Biochemist: A loop methionine, flanked by aromatic side chains, marks this site on a toxin from Enterobacterales. The binder is a nanobody, and both chains are numbered sequentially, without an antibody scheme.

Target: MPRYKLTDDAREDLREIRKYSLKQFGSVVTREYLHGMQVGMQRLAENRQMGSDNTEELGIQGLWCFPYMSHTIYYLLAPHGITVVGVLHQSRLPNILRWRGR

Starting nanobody: QVQLVESGGALVQPGGSLRLSCAASGFTLSNSFMRWYRQAPGKEREWVAGIITQVFWTSYEDSVKGRFTISRDDARNTVYLQMNSLKPEDTAVYYCAKLEFGGGGIGYTYWGQGTQVTVSS

Computed backbone of the complex, before any changes:
Amino acid sequence: MPRYKLTDDAREDLREIRKYSLKQFGSVVTREYLHGMQVGMQRLAENRQMGSDNTEELGIQGLWCFPYMSHTIYYLLAPHGITVVGVLHQSRLPNILRWRGR
Amino acid sequence: QVQLVESGGALVQPGGSLRLSCAASGFTLSNSFMRWYRQAPGKEREWVAGIITQVFWTSYEDSVKGRFTISRDDARNTVYLQMNSLKPEDTAVYYCAKLEFGGGGIGYTYWGQGTQVTVSS
């Protein structure tokens, strides 16, 4: 069964999102937002064509992206499904991802 | 820019039904975090139902589960709340909201003007 995995950097991205969401919206909204994101990641693992190949635009070989609400999920294709390498707010330029793949 | 306009509120008898509408403009519903809230006289505004449109996920506050259904019509850019088996405690002004995470960890909520629902004999 295809699965998603998170890098340590992606886990930290999610922790930051959780922290801000708790402060701004409280626990119910935060649980819903993160649950929906996890559902989205699993769907991407099962059908990677939902996202977009961003290799040329970002200069990162094999990098894909998928918009989720105010955030963008960045991932690489993997034998197990996908590996999520970042979850960044849609207003951020994703250049930080170049450093994570080193 | 983001505008939400609720409609459909009315006076109904206990056990009755209503369908509320939230017409959205300034954005499309396809990738949106939309919610219904309500505020009864003298009480704080409370969450009622939510929809995460991109993943077709809906959620409900416990007291309305099985009676209320949130849905959407992307062609009309409209969110709905179907309310069945209405009770006097459902009396409130109902608000549509769009939640947005801003950059820098700041959250925004865009509110509509509200629509009055009154359930009484």

How do they meet?

Structural biologist: All structures and outcomes here are computed, and none is backed by experiment. The binder's CDR1 and CDR2 loops meet that methionine, target Met69, while CDR3 reaches target Phe25 and His89. Each design is compared with the parent sequence, the best so far, and a substitution is kept only if it ranks better.

Biochemist: What does N31W do in CDR1?

Structural biologist: It ranks worse. Binder Asn31 rests against target Met69 and hydrogen-bonds to its backbone, whereas the tryptophan design cannot be placed reliably. A small polar side chain probably suits that backbone better than a bulky ring.

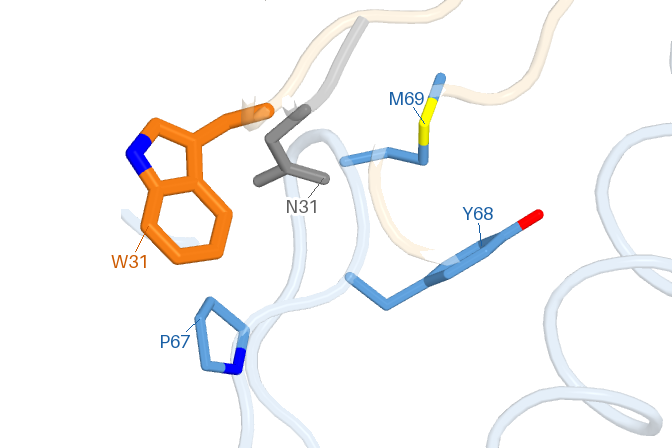
N31W near target Pro67, Tyr68 and Met69, with the old side chain gray, the new one orange and target residues blue. These views use one predicted model apiece and draw its polar contacts as dashes; the text goes by what most predictions agree on, which may be fewer bonds.

Biochemist: And G105F, in CDR3?

Structural biologist: The calculation disfavors it. Binder Gly105 only grazes target Tyr20 and Gln24, and with phenylalanine the binding arrangement becomes uncertain. A large, rigid ring may be hard to accommodate here.

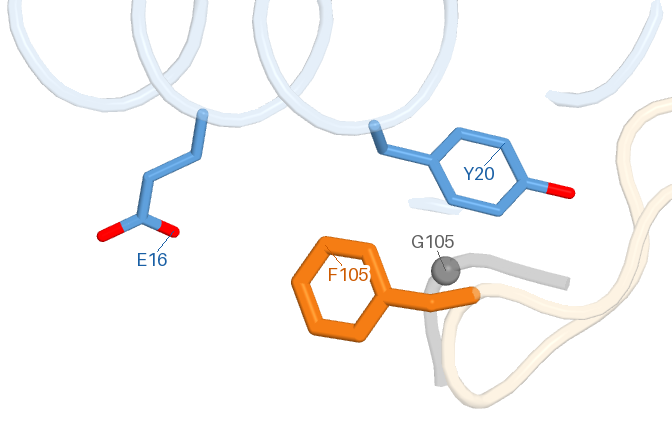
G105F beside target Glu16 and Tyr20.

Biochemist: How about W57Y in CDR2?

Structural biologist: The modelled interface improves, and W57Y enters the parent sequence. Tyrosine keeps tryptophan's contacts with target Glu32 and His35 and adds Gly36, which binder Val55 now touches too. The smaller ring may let CDR2 settle closer to the helix.

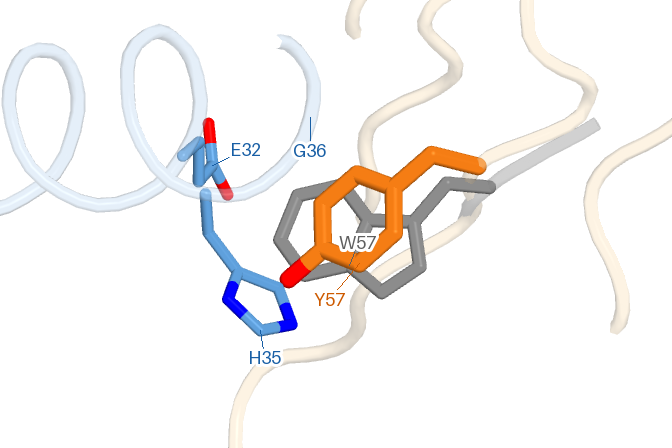
W57Y with target Glu32, His35 and Gly36.

Biochemist: What happens with V55L in the same loop?

Structural biologist: This design ranks worse. Binder Val55 lies against target Gly36, Gly40 and Tyr68, with a backbone hydrogen bond to Arg43. Leucine retains only Tyr68. The glycines leave a shallow patch on the helix, which seems to suit a compact side chain.

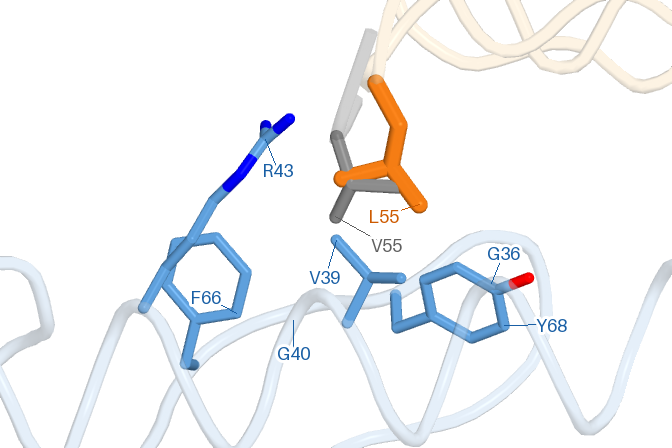
V55L among target Gly36, Gly40, Arg43 and Tyr68.

Biochemist: Back in CDR3, what about G105L?

Structural biologist: The ranking hardly moves, so glycine stays. In the current parent sequence, binder Gly105 makes a backbone hydrogen bond to target Gln24. Leucine preserves that bond, and its side chain adds no contact.

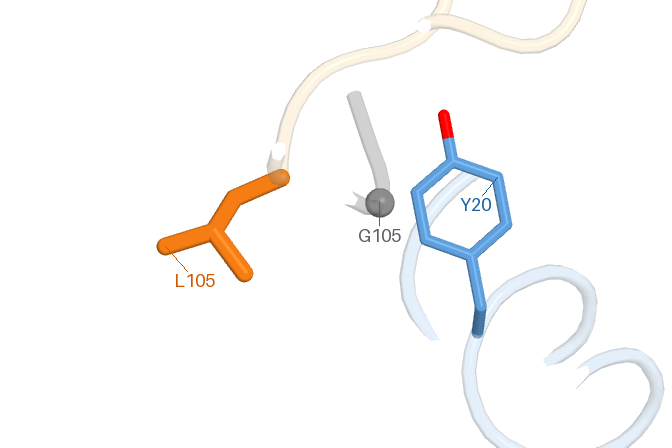
G105L beside target Tyr20.

Biochemist: How does V55I fare?

Structural biologist: It is disfavored. Isoleucine keeps the contact with target Gly36 and the bond to Arg43, but trades Gly40 and Tyr68 for Val39. It branches like valine, so even one extra carbon appears to shift the fit.

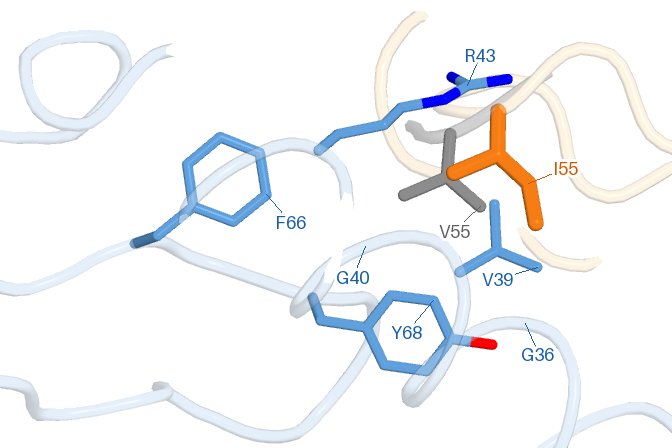
V55I among target Gly36, Val39, Gly40, Arg43 and Tyr68.

Biochemist: And a charge there, with V55K?

Structural biologist: The modelled interface deteriorates. Valine's fit between the target helix and Tyr68 gives way to an uncertain arrangement. Lysine is probably too long, and its charge may be costly to bury.

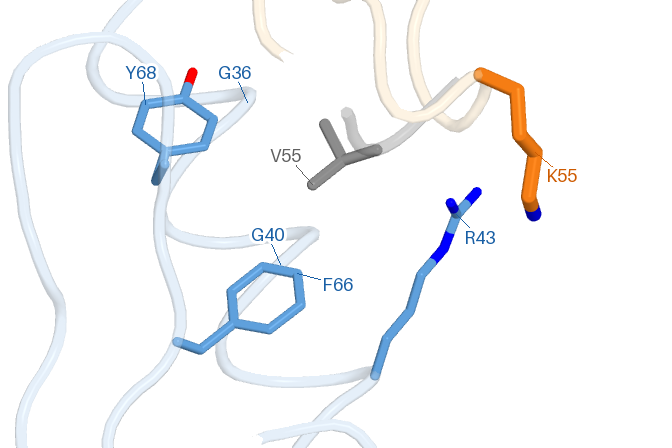
V55K laid onto the earlier design's pose, near target Gly36, Gly40, Arg43 and Tyr68.

Biochemist: What does G105A give?

Structural biologist: An essentially unchanged rank, so it is not kept. The backbone hydrogen bond moves from target Gln24 to Tyr20, which also bonds to the backbones of binder Gly102 and Gly107. Binder Phe101 gains target Val29, yet these additions bring no clear advantage.

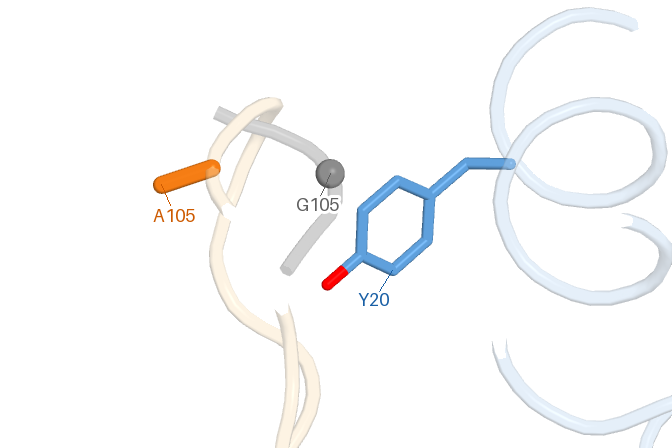
G105A beside target Tyr20.

Biochemist: What about F33R in CDR1?

Structural biologist: It ranks far worse. Binder Phe33 sits against target Val29, Tyr33 and Met69, and the arginine design yields no dependable model of the complex. The likely cause is a charge replacing a ring on a largely hydrophobic patch.

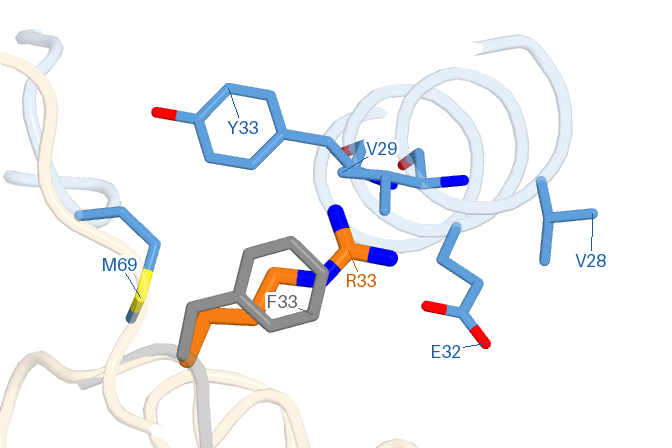
F33R laid onto the earlier design's pose, near target Val29, Glu32, Tyr33 and Met69.

Biochemist: And I52Y in CDR2?

Structural biologist: The calculation strongly disfavors it. Binder Ile52 nestles against target Tyr68 and Met69, while the tyrosine design has no convincing placement. The space probably cannot take a longer ring with a polar tip.

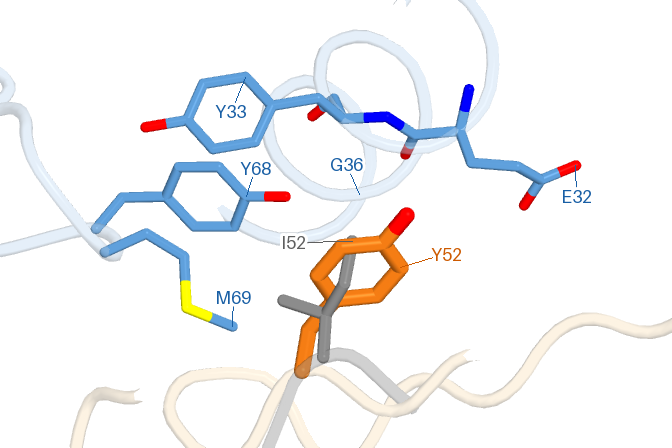
I52Y among target Tyr33, Gly36, Tyr68 and Met69.

Biochemist: How does G103P in CDR3 come out?

Structural biologist: It ranks better and joins W57Y in the parent sequence. Glycine only brushes target His89 and Ser91, whereas proline rests on His89, and binder Phe101 gains target Ser70. Proline offers a nonpolar surface and may also steady this glycine-rich loop.

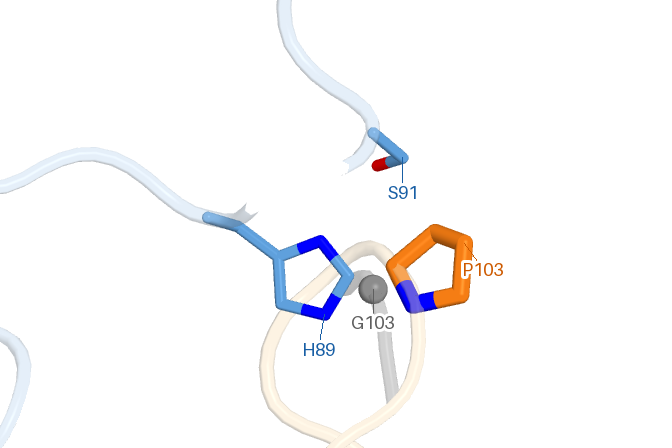
G103P with target His89 and Ser91.

Biochemist: What about proline in CDR1, with S32P?

Structural biologist: That design is disfavored. Both serine and proline make only marginal contact with target Met69. Binder Val55 and Phe56 gain target Gly40 and Arg43 respectively, while binder Ser59 loses its packing against target Glu32. These mixed changes don't explain the result, though proline might strain CDR1.

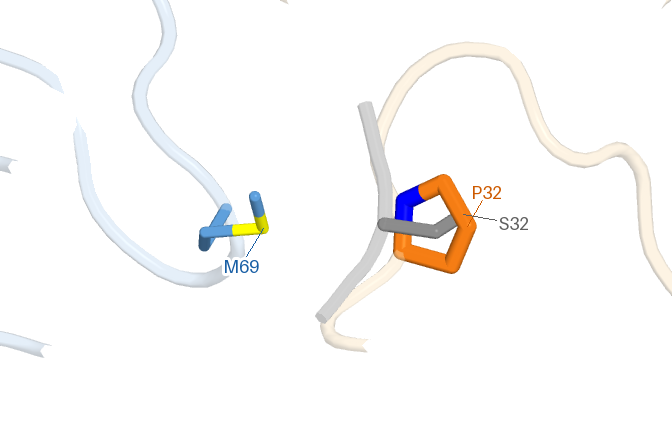
S32P near target Met69.

Biochemist: What does F101L do in CDR3?

Structural biologist: The modelled interface deteriorates. Binder Phe101 fills a pocket of target Tyr20, Ser21, Phe25, Tyr33, Ser70 and His71. Leucine keeps the backbone hydrogen bonds to target Ser70 and His89, but its packing shrinks to Ser21 and Phe25, suggesting an underfilled pocket. Binder Trp47 and Ser59 also lose packing against target Val28 and Glu32 respectively.

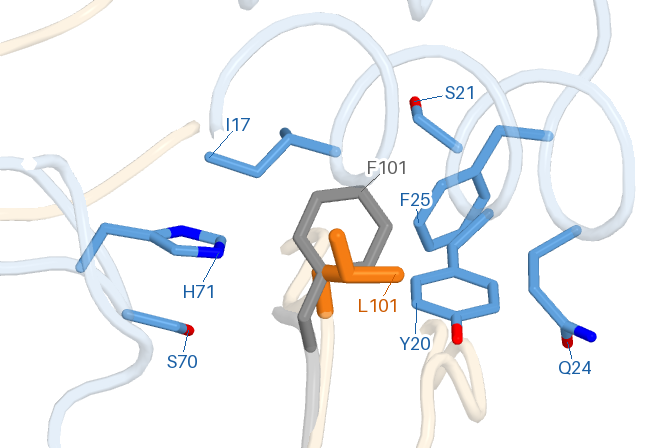
F101L among target Tyr20, Ser21, Phe25, Ser70 and His71.

Biochemist: And R35L in CDR1?

Structural biologist: It ranks about level, so arginine stays. Binder Arg35 forms a salt bridge with target Glu32, while leucine finds no lasting partner. Other contacts reshuffle: binder Val55, for example, trades target Gly36 for Gly40 and Phe66. The bridge may be dispensable, or those shifts may offset its loss.

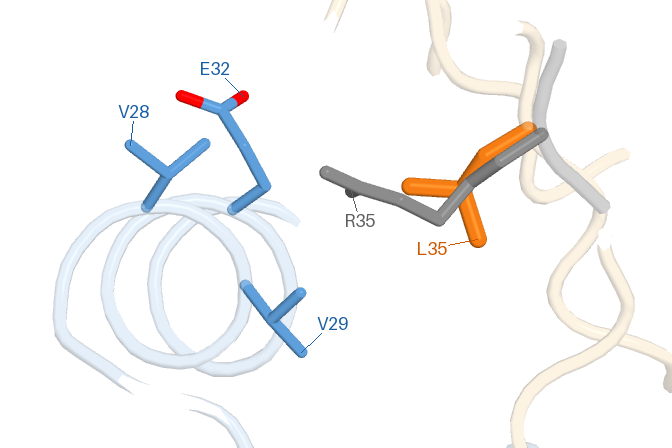
R35L near target Val28, Val29 and Glu32.

Biochemist: How does Q54V in CDR2 fare?

Structural biologist: The calculation favors it, and it is carried forward. Glutamine touches target Phe66 and hydrogen-bonds to the backbone of Pro67. Valine gives up that bond but contacts both Phe66 and Tyr68, and binder Tyr57 gains a hydrogen bond to target His35. Nonpolar contact with these rings seems worth more than the lost bond.

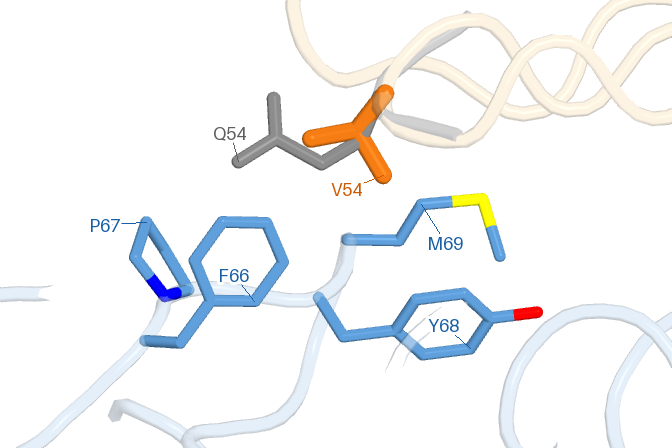
Q54V with target Phe66, Pro67, Tyr68 and Met69.

Biochemist: What happens with F101V?

Structural biologist: The modelled interface deteriorates sharply. The backbone bonds survive, but of the pocket that phenylalanine fills, valine's side chain reaches only target Phe25 and Tyr33. Together with leucine, this suggests that the ring's size and flat shape matter.

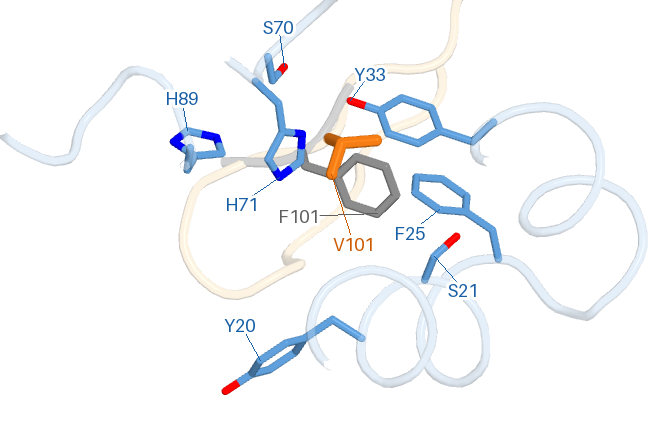
F101V among target Tyr20, Ser21, Phe25, Tyr33 and His71.

Biochemist: And F33W?

Structural biologist: It is neither favored nor disfavored, so phenylalanine remains. Tryptophan keeps target Val29, Tyr33 and Met69 and exchanges Glu32 for Phe25, with mixed changes elsewhere. This patch apparently accepts either aromatic side chain.

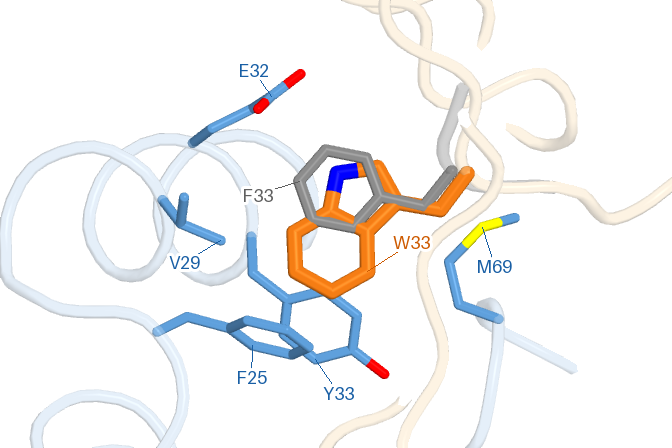
F33W among target Phe25, Val29, Glu32, Tyr33 and Met69.

Biochemist: What about I52W?

Structural biologist: That ranks far worse. Isoleucine's contacts with target Tyr68 and Met69 give way to a complex too uncertain to interpret. As with tyrosine, crowding is the likely reason.

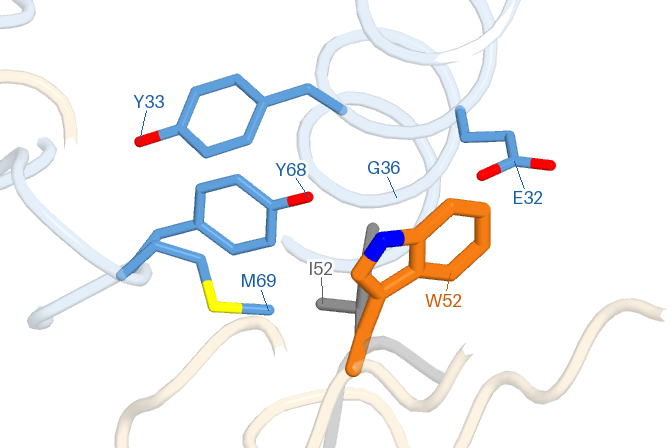
I52W among target Tyr33, Gly36, Tyr68 and Met69.

Biochemist: Which design ranks best overall?

Structural biologist: The one combining W57Y, G103P and Q54V. It ranks far better than the start, and its interface is confidently predicted.

Its sequence: QVQLVESGGALVQPGGSLRLSCAASGFTLSNSFMRWYRQAPGKEREWVAGIITVVFYTSYEDSVKGRFTISRDDARNTVYLQMNSLKPEDTAVYYCAKLEFGPGGIGYTYWGQGTQVTVSS

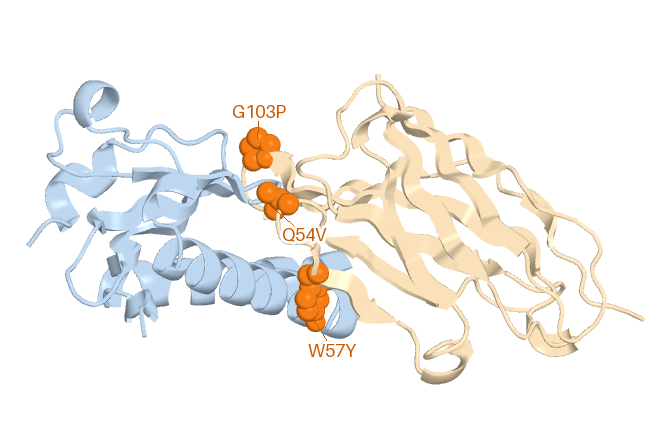
The whole final complex, with the target pale blue, the binder pale orange and the W57Y, G103P and Q54V side chains as orange spheres.

Biochemist: So what does this target want from a binder?

Structural biologist: The predictions favor aromatic anchors: binder Phe101 in the pocket around target Phe25, Tyr33 and His71, and phenylalanine or tryptophan at binder position 33 against target Met69. In CDR2 they favor compact hydrophobic side chains, with Ile52 and Val54 beside target Tyr68 and Val55 over the helix glycines, along with binder Tyr57 against target His35. They also favor binder Asn31 at the backbone of target Met69, and binder Pro103 against target His89.

On the binder, they disfavor large rings at 31, 52 and 105, residues larger than valine at 55, arginine at 33, proline at 32 and smaller aliphatic side chains at 101.